# Substitutions in a nanobody against acyl carrier protein

The nanobody covered a surface of a betaproteobacterial acyl carrier protein made up of a hydrophobic helix face bordered by acidic residues, an adjoining loop and a short strand. All structures and effects came from a structure prediction model, and binding was never measured.

Target sequence: MSSLPVIQKMLVEEFGLTPEQVQPDSQLDELGVDSLATVEFMFMLEDRFKLKMSGEPVPIKTVGDIAKEVDAAMEKQGISLTDN

Starting nanobody: QVQLVETGGGLVQPGGSLRLSCTASGFTFSNYAMRWVRQAPGKGLEWLSGISDNGDSTTYADSVKGRFTISRDNAKNTLYLQMNSLQPDDTAVYFCAAIIFEKEDGYIIFTRQQYWGQGTQVTVSS

Predicted structure:
């Protein structure tokens, strides 16, 4: 189904944000998560969950954009974020 | 043409320090964000740290916060990783990478594309 809850938890933990701040439509730059941090977070998700996200360009602006790409990668690989 | 060459690895005792260097050629180093990643024996890649193109923004994995410091000298086309308080679990091949992403209309365009070095071995053993 959706990776959003896991992504929200990681953003709270990694960037010291609150759950209220990390809504799906929240813009990462407005939360203080700059371009570098966003890209490194995407790589962190790949490493932690053994995902291989698409090699095609992926536009990322909001928390929801991250979840959309992770969900697509999980579906393509047939995996779930229930366990690591 | 593009080359990233890591140096400074070696054998160190637990609690010791090493400073890794990554020298770039074949591209405009100052235009790229850089990162350090490691691979322990039999394990996957683990991201450690990233630094923005001008050096003003840095990020660290929790496993190395407070022990490792990323820096860069754009005049020398060189990226650095200062590693302190090394432990056996830090044993790995350490890679530098240049991150390829763009920004467009407020979006970050993520492609997973990176230029990679060949790595330098760090072994922490008593």

Numbering runs sequentially along each chain, and residues belong to the nanobody unless assigned to the target. Each round altered the template, the best design so far, which was replaced only when a variant outperformed it.

## Round 1: S57F, Y107V, Q114V

Substituting S to F at position 57, Y to V at 107 and Q to V at 114 reduced predicted binding. In the template, S57 in CDR2 hydrogen-bonded to target D34, while in CDR3, Y107 lay against target P59, I60 and K61, and Q114 against target F43. The variant could not be placed reliably.

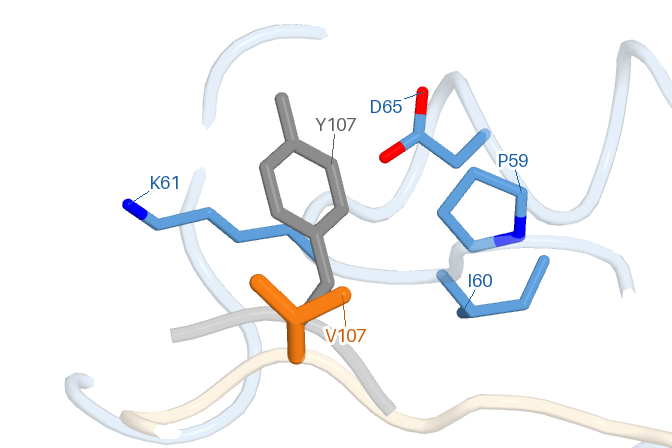
Y107V beside target P59, I60, K61 and D65, with the old side chain gray, the new one orange and target residues blue. Here and below, any dashes link polar atoms that lie close in one sampled model; the description keeps to bonds found in a majority of the models.

## Round 2: M34H, R35N, I51L

With M to H at position 34, R to N at 35 and I to L at 51, the modelled interaction got weaker. M34 and I51 had only grazed the target, whereas R35 in CDR1 formed a salt bridge with target E40. Losing that charge may have mattered, although the new contacts were uncertain.

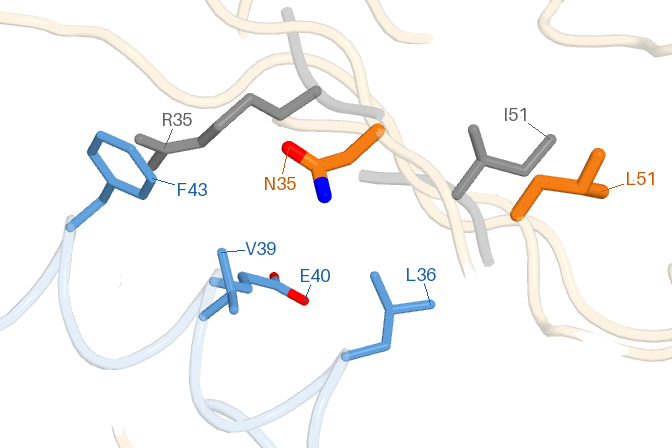
R35N and I51L near target L36, V39, E40 and F43.

## Round 3: S57T, R112Y, Q114L

Combining S to T at position 57, R to Y at 112 and Q to L at 114 was expected to hurt badly. It removed the salt bridge from R112 in CDR3 to target E46 and altered the partners of target D34 and F43. No dependable pose emerged to suggest which mattered.

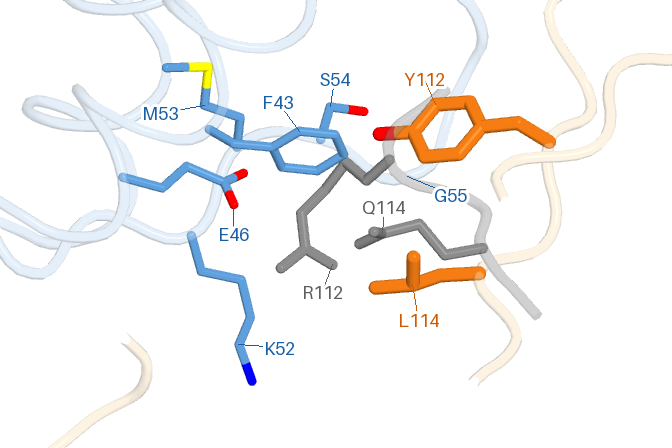
R112Y and Q114L, overlaid on the template pose, near target F43, E46 and M53.

## Round 4: S57H, I108D, F110Y

Predicted binding was reduced by S to H at position 57, I to D at 108 and F to Y at 110. I108 and F110 had paired with the target strand through backbone hydrogen bonds while their side chains rested on the helix. More polar groups may have suited that surface poorly, though their placement was unresolved.

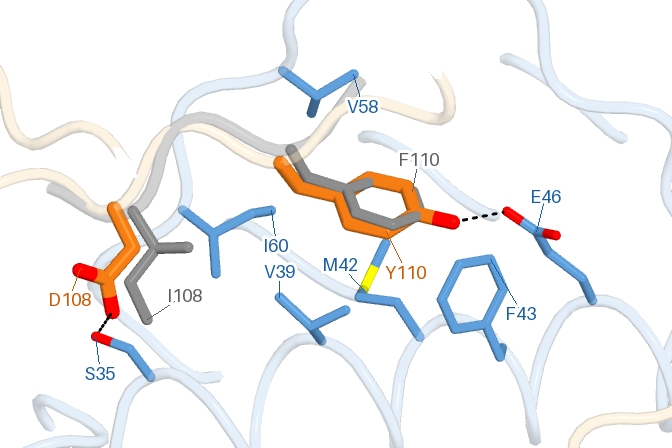
F110Y and I108D among target S35, V39, M42, F43 and I60.

## Round 5: I109N

The variant with I to N at position 109 was expected to be a weaker binder. I109 had packed against target P57 and P59, whose nonpolar rings probably offered little to an amide. The model gave no trustworthy arrangement for the variant.

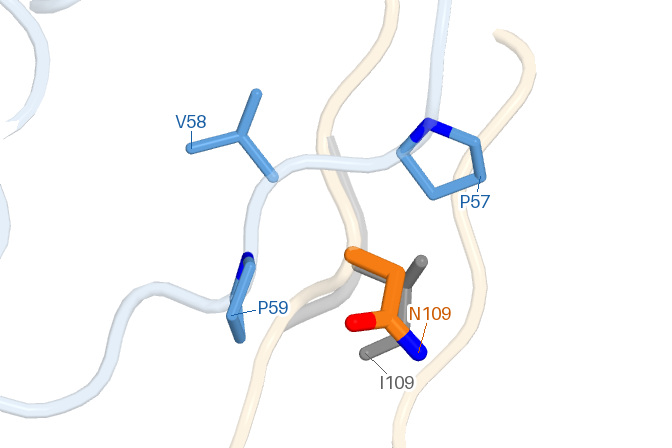
I109N beside target P57, V58 and P59.

## Round 6: G106E, I108Q, Q114I

Together, G to E at position 106, I to Q at 108 and Q to I at 114 greatly reduced predicted binding. G106 had brushed target K61, I108 had met target S35 and T38, and Q114 had touched target F43. Added polarity at 108 was a possible cause, but no reliable structure supported it.

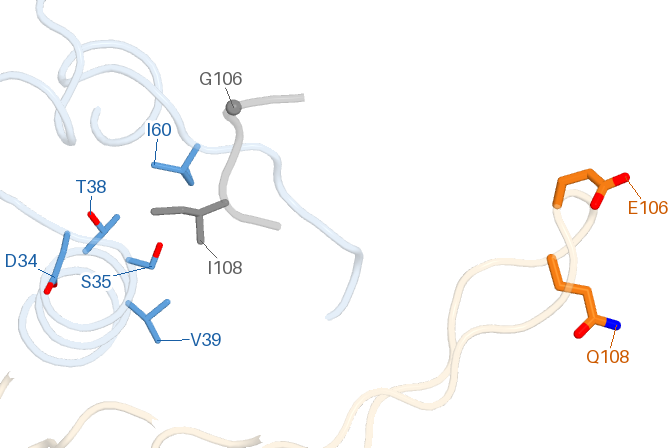
I108Q and G106E, overlaid on the template pose, near target S35, T38 and I60.

## Round 7: Y107I

Changing Y to I at position 107 weakened the modelled interaction. The tyrosine had covered target P59, I60 and K61, and the isoleucine's contacts were uncertain. A side chain branching near the backbone, like the valine of round 1, may have fitted poorly.

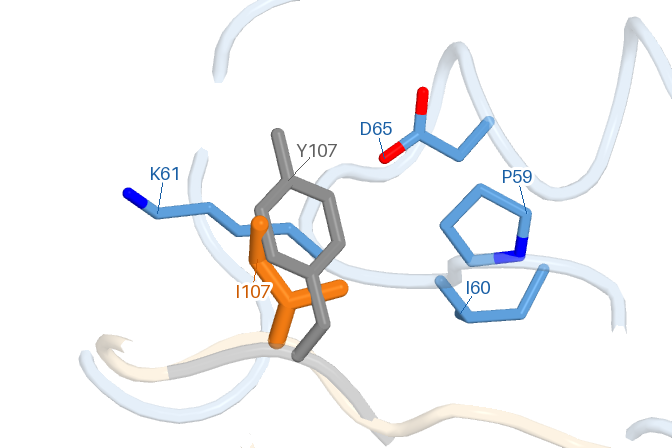
Y107I beside target P59, I60, K61 and D65.

## Round 8: I109M

Changing I to M at position 109 improved predicted binding, and the variant became the template. M109 kept target P57 and P59 and also reached target V58, perhaps because a flexible nonpolar chain followed the strand better. Nearby, F110 gained packing against target M53 and V58, and T111 exchanged its contact with target P57 for a hydrogen bond to the backbone of target G55.

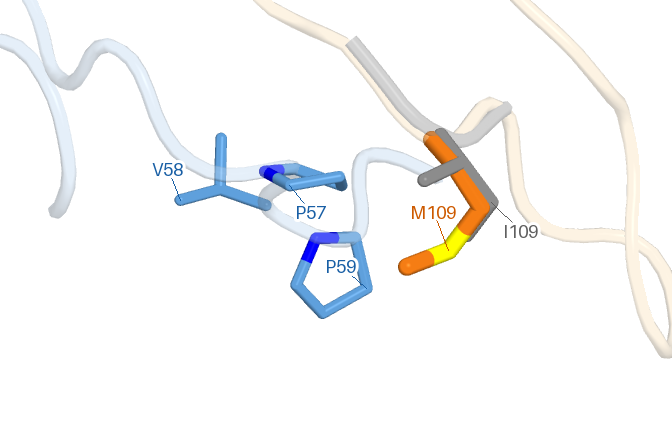
I109M beside target P57, V58 and P59.

## Round 9: T59A

The substitution of T to A at position 59, in CDR2, was expected to help and was carried forward. Threonine had rested against target L36, which alanine hardly reached. That diminished contact did not explain the gain.

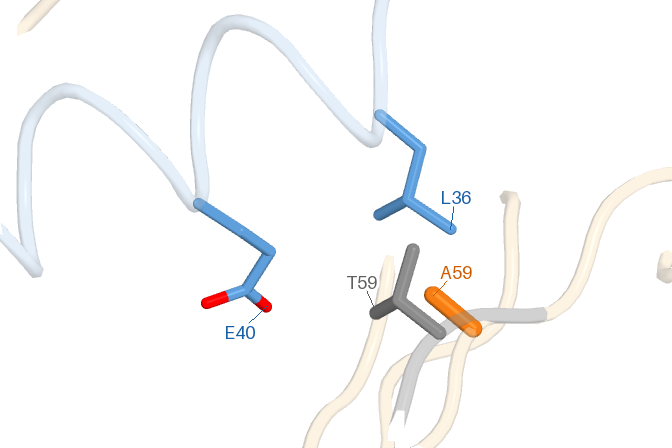
T59A near target L36 and E40.

## Round 10: F110K

With F to K at position 110, the modelled interaction got much weaker. F110 had occupied a hydrophobic patch formed by target V39, M42, F43, M53 and V58. The variant had no reliable pose, plausibly because burying a charge there was costly.

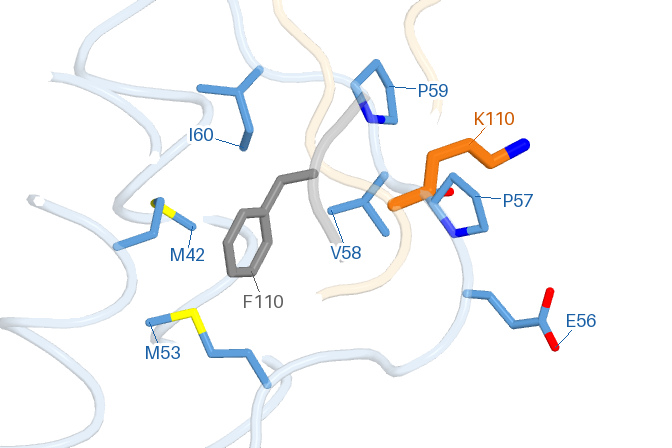
F110K, overlaid on the template pose, near target M42, M53 and V58.

## Round 11: K103R, I108V, R112S

Substituting K to R at position 103, I to V at 108 and R to S at 112 reduced predicted binding. R103 and V108 kept their predecessors' contacts. S112 hydrogen-bonded to the backbone of target M53 but lacked the arginine's salt bridge to target E46 and much of its packing. No single substitution could be blamed.

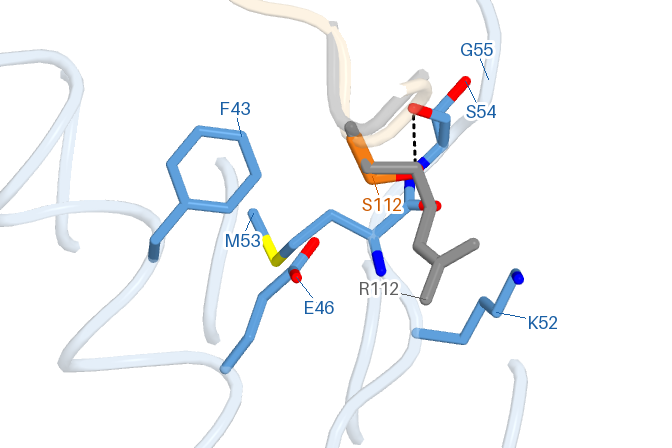
R112S near target E46, K52, M53 and S54.

## Round 12: F110E

Changing F to E at position 110 was expected to hurt severely. The complex could not be modelled with confidence. Glutamate failed as lysine had, suggesting that the patch around target V39, M42 and F43 disfavored either charge.

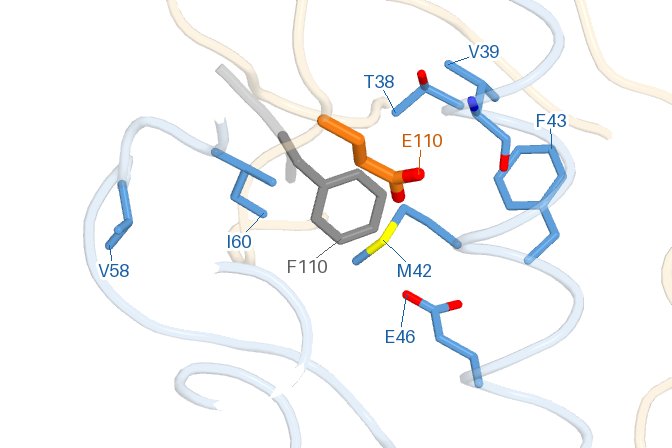
F110E among target V39, M42, F43 and E46.

## Round 13: I108R, F110Y, T111K

The combination of I to R at position 108, F to Y at 110 and T to K at 111 sharply reduced predicted binding. T111 had bonded to the backbone of target G55, and its replacement's contacts were unknown. As in round 4, the two helix-facing residues became more polar, a possible shared cause.

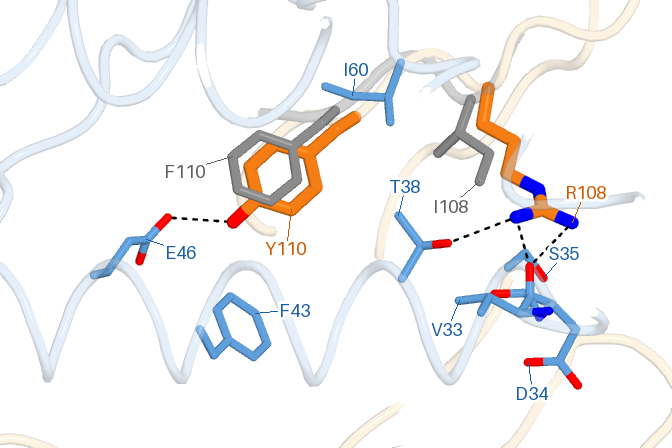
F110Y and I108R near target S35, T38, F43 and I60.

## Round 14: Y107A, I108V, R112S

With Y to A at position 107, I to V at 108 and R to S at 112, the modelled interaction got much stronger, and all three entered the template. A107 retained only target K61, V108 added target V39, and S112 replaced the salt bridge to target E46 with a hydrogen bond. T111 also gained a bond to the backbone of target S54.

Round 11 shared two of these substitutions, so the difference lay in introducing A107, keeping K103, or both. A smaller residue at 107 may have let the loop settle differently.

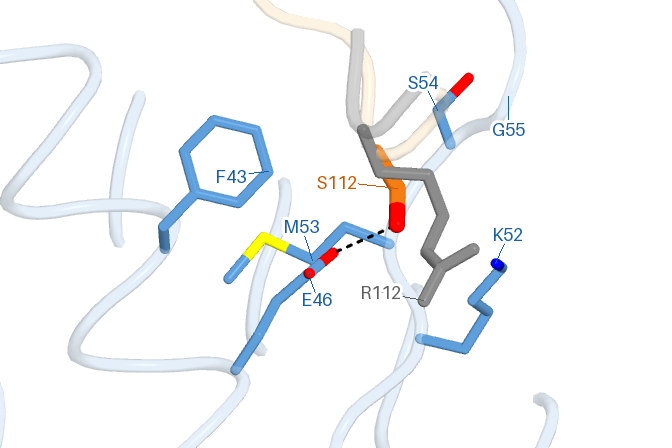
R112S near target E46, K52, M53 and S54.

## Round 15: F110P

The variant with F to P at position 110 was expected to be a far weaker binder. Its pose was uncertain, but proline lacked both the aromatic ring that had covered the helix and an amide hydrogen for backbone pairing with target V58.

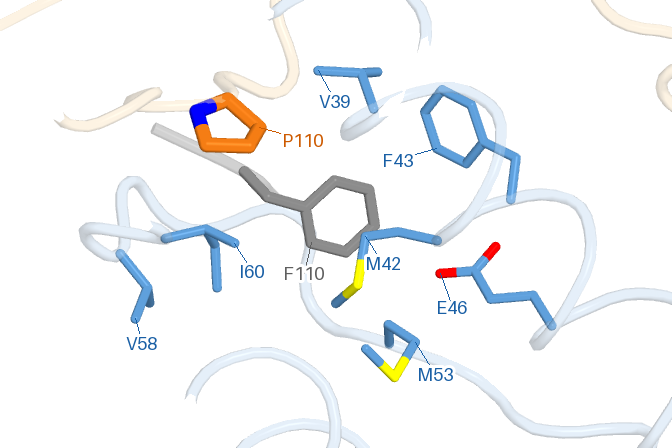
F110P among target V39, M42, F43, M53 and V58.

## Round 16: F110V

Substituting F to V at position 110 greatly reduced predicted binding. Valine kept the backbone bond to target V58 and touched target M42 and I60, but lost target V39, F43 and M53. Hydrophobicity without reach was apparently insufficient.

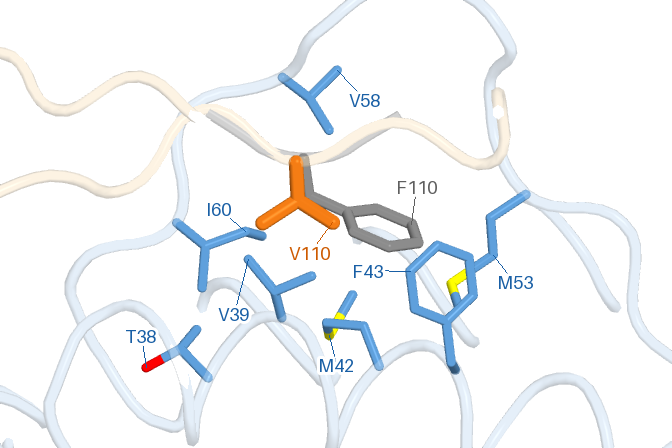
F110V among target V39, M42, F43, M53 and I60.

## Round 17: S112G

Changing S to G at position 112 made the modelled interaction much weaker. Glycine lost the hydrogen bond to target E46, the packing against target K52 and M53, and the backbone bond to target S54. Extra flexibility may have loosened this end of CDR3.

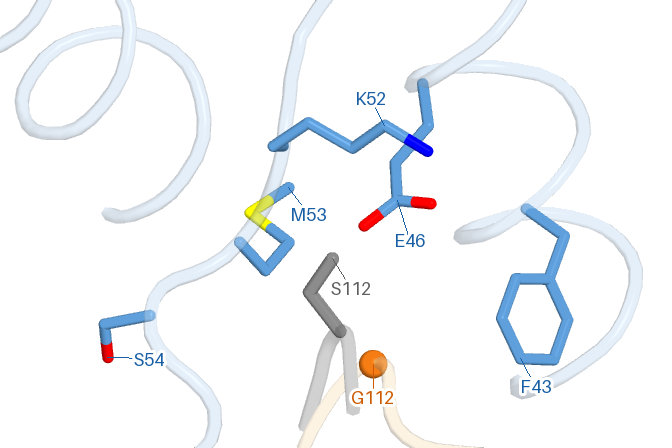
S112G near target E46, K52, M53 and S54.

## Round 18: I99P, K103E, M109I

Together, I to P at position 99, K to E at 103 and M to I at 109 were expected to hurt considerably. P99 added target V39 and E103 hydrogen-bonded to target S35, but I109 lost target V58. S57 and F101 also parted from target L36, suggesting a wider shift.

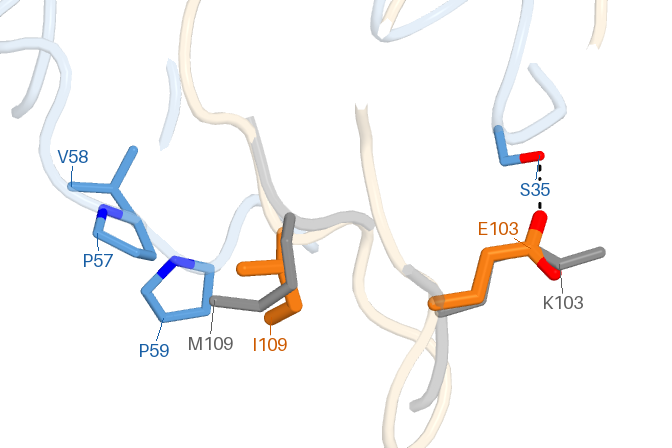
M109I and K103E near target S35, P57, V58 and P59.

## Round 19: A59T, M109I, Q113S

Substituting A to T at position 59, M to I at 109 and Q to S at 113 reduced predicted binding, consistent with undoing rounds 8 and 9. T59 met target L36 and A37, and position 113 remained peripheral. I109 lost target V58, while T111 lost its bonds to target S54 and G55.

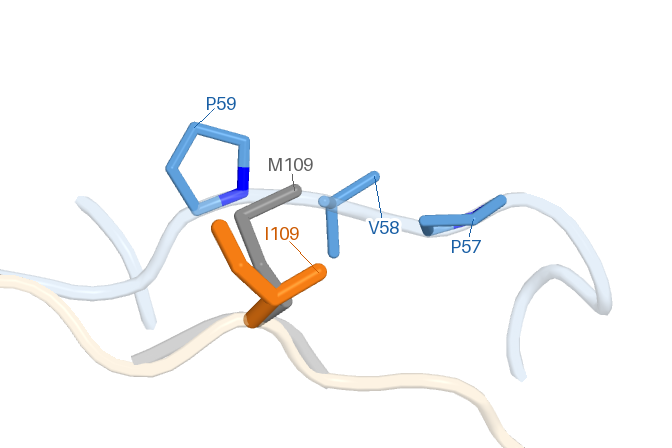
M109I beside target P57, V58 and P59.

## The final design and the target's preferences

The best design came from round 14 and carried A59, A107, V108, M109 and S112. Its interface was modelled with confidence, and it was expected to be a much stronger binder than the start.

Final sequence: QVQLVETGGGLVQPGGSLRLSCTASGFTFSNYAMRWVRQAPGKGLEWLSGISDNGDSTAYADSVKGRFTISRDNAKNTLYLQMNSLQPDDTAVYFCAAIIFEKEDGAVMFTSQQYWGQGTQVTVSS

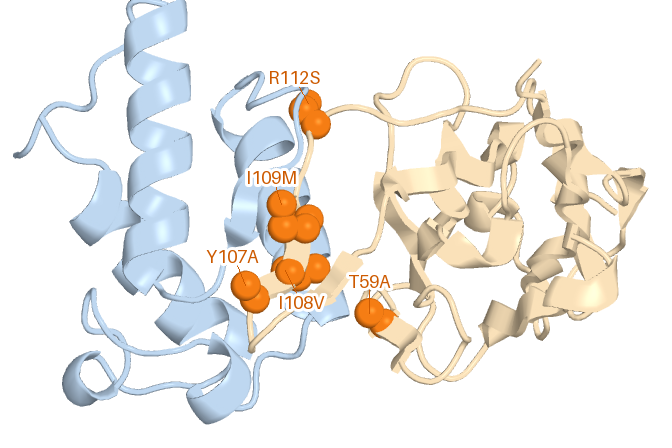
The final complex, with the target pale blue, the nanobody pale orange and side chains differing from the start as orange spheres.

The predictions favored a CDR3 whose backbone paired at positions 108, 110 and 112 with target I60, V58 and S54. Phenylalanine was preferred at 110 for the hydrophobic patch, and flexible, nonpolar methionine at 109 for the target prolines. Alanine suited 59, while alanine at 107, valine at 108 and a hydrogen-bonding serine at 112 were favored as a set. Around this core, R35 and framework W47 engaged target E40, and S57 bonded to target D34.

The predictions argued against charge, proline or a short side chain at 110, asparagine at 109, isoleucine at 107 and glycine at 112. Polar residues at 108 and the loss of R35 also appeared unfavorable, although both were tested only alongside other substitutions.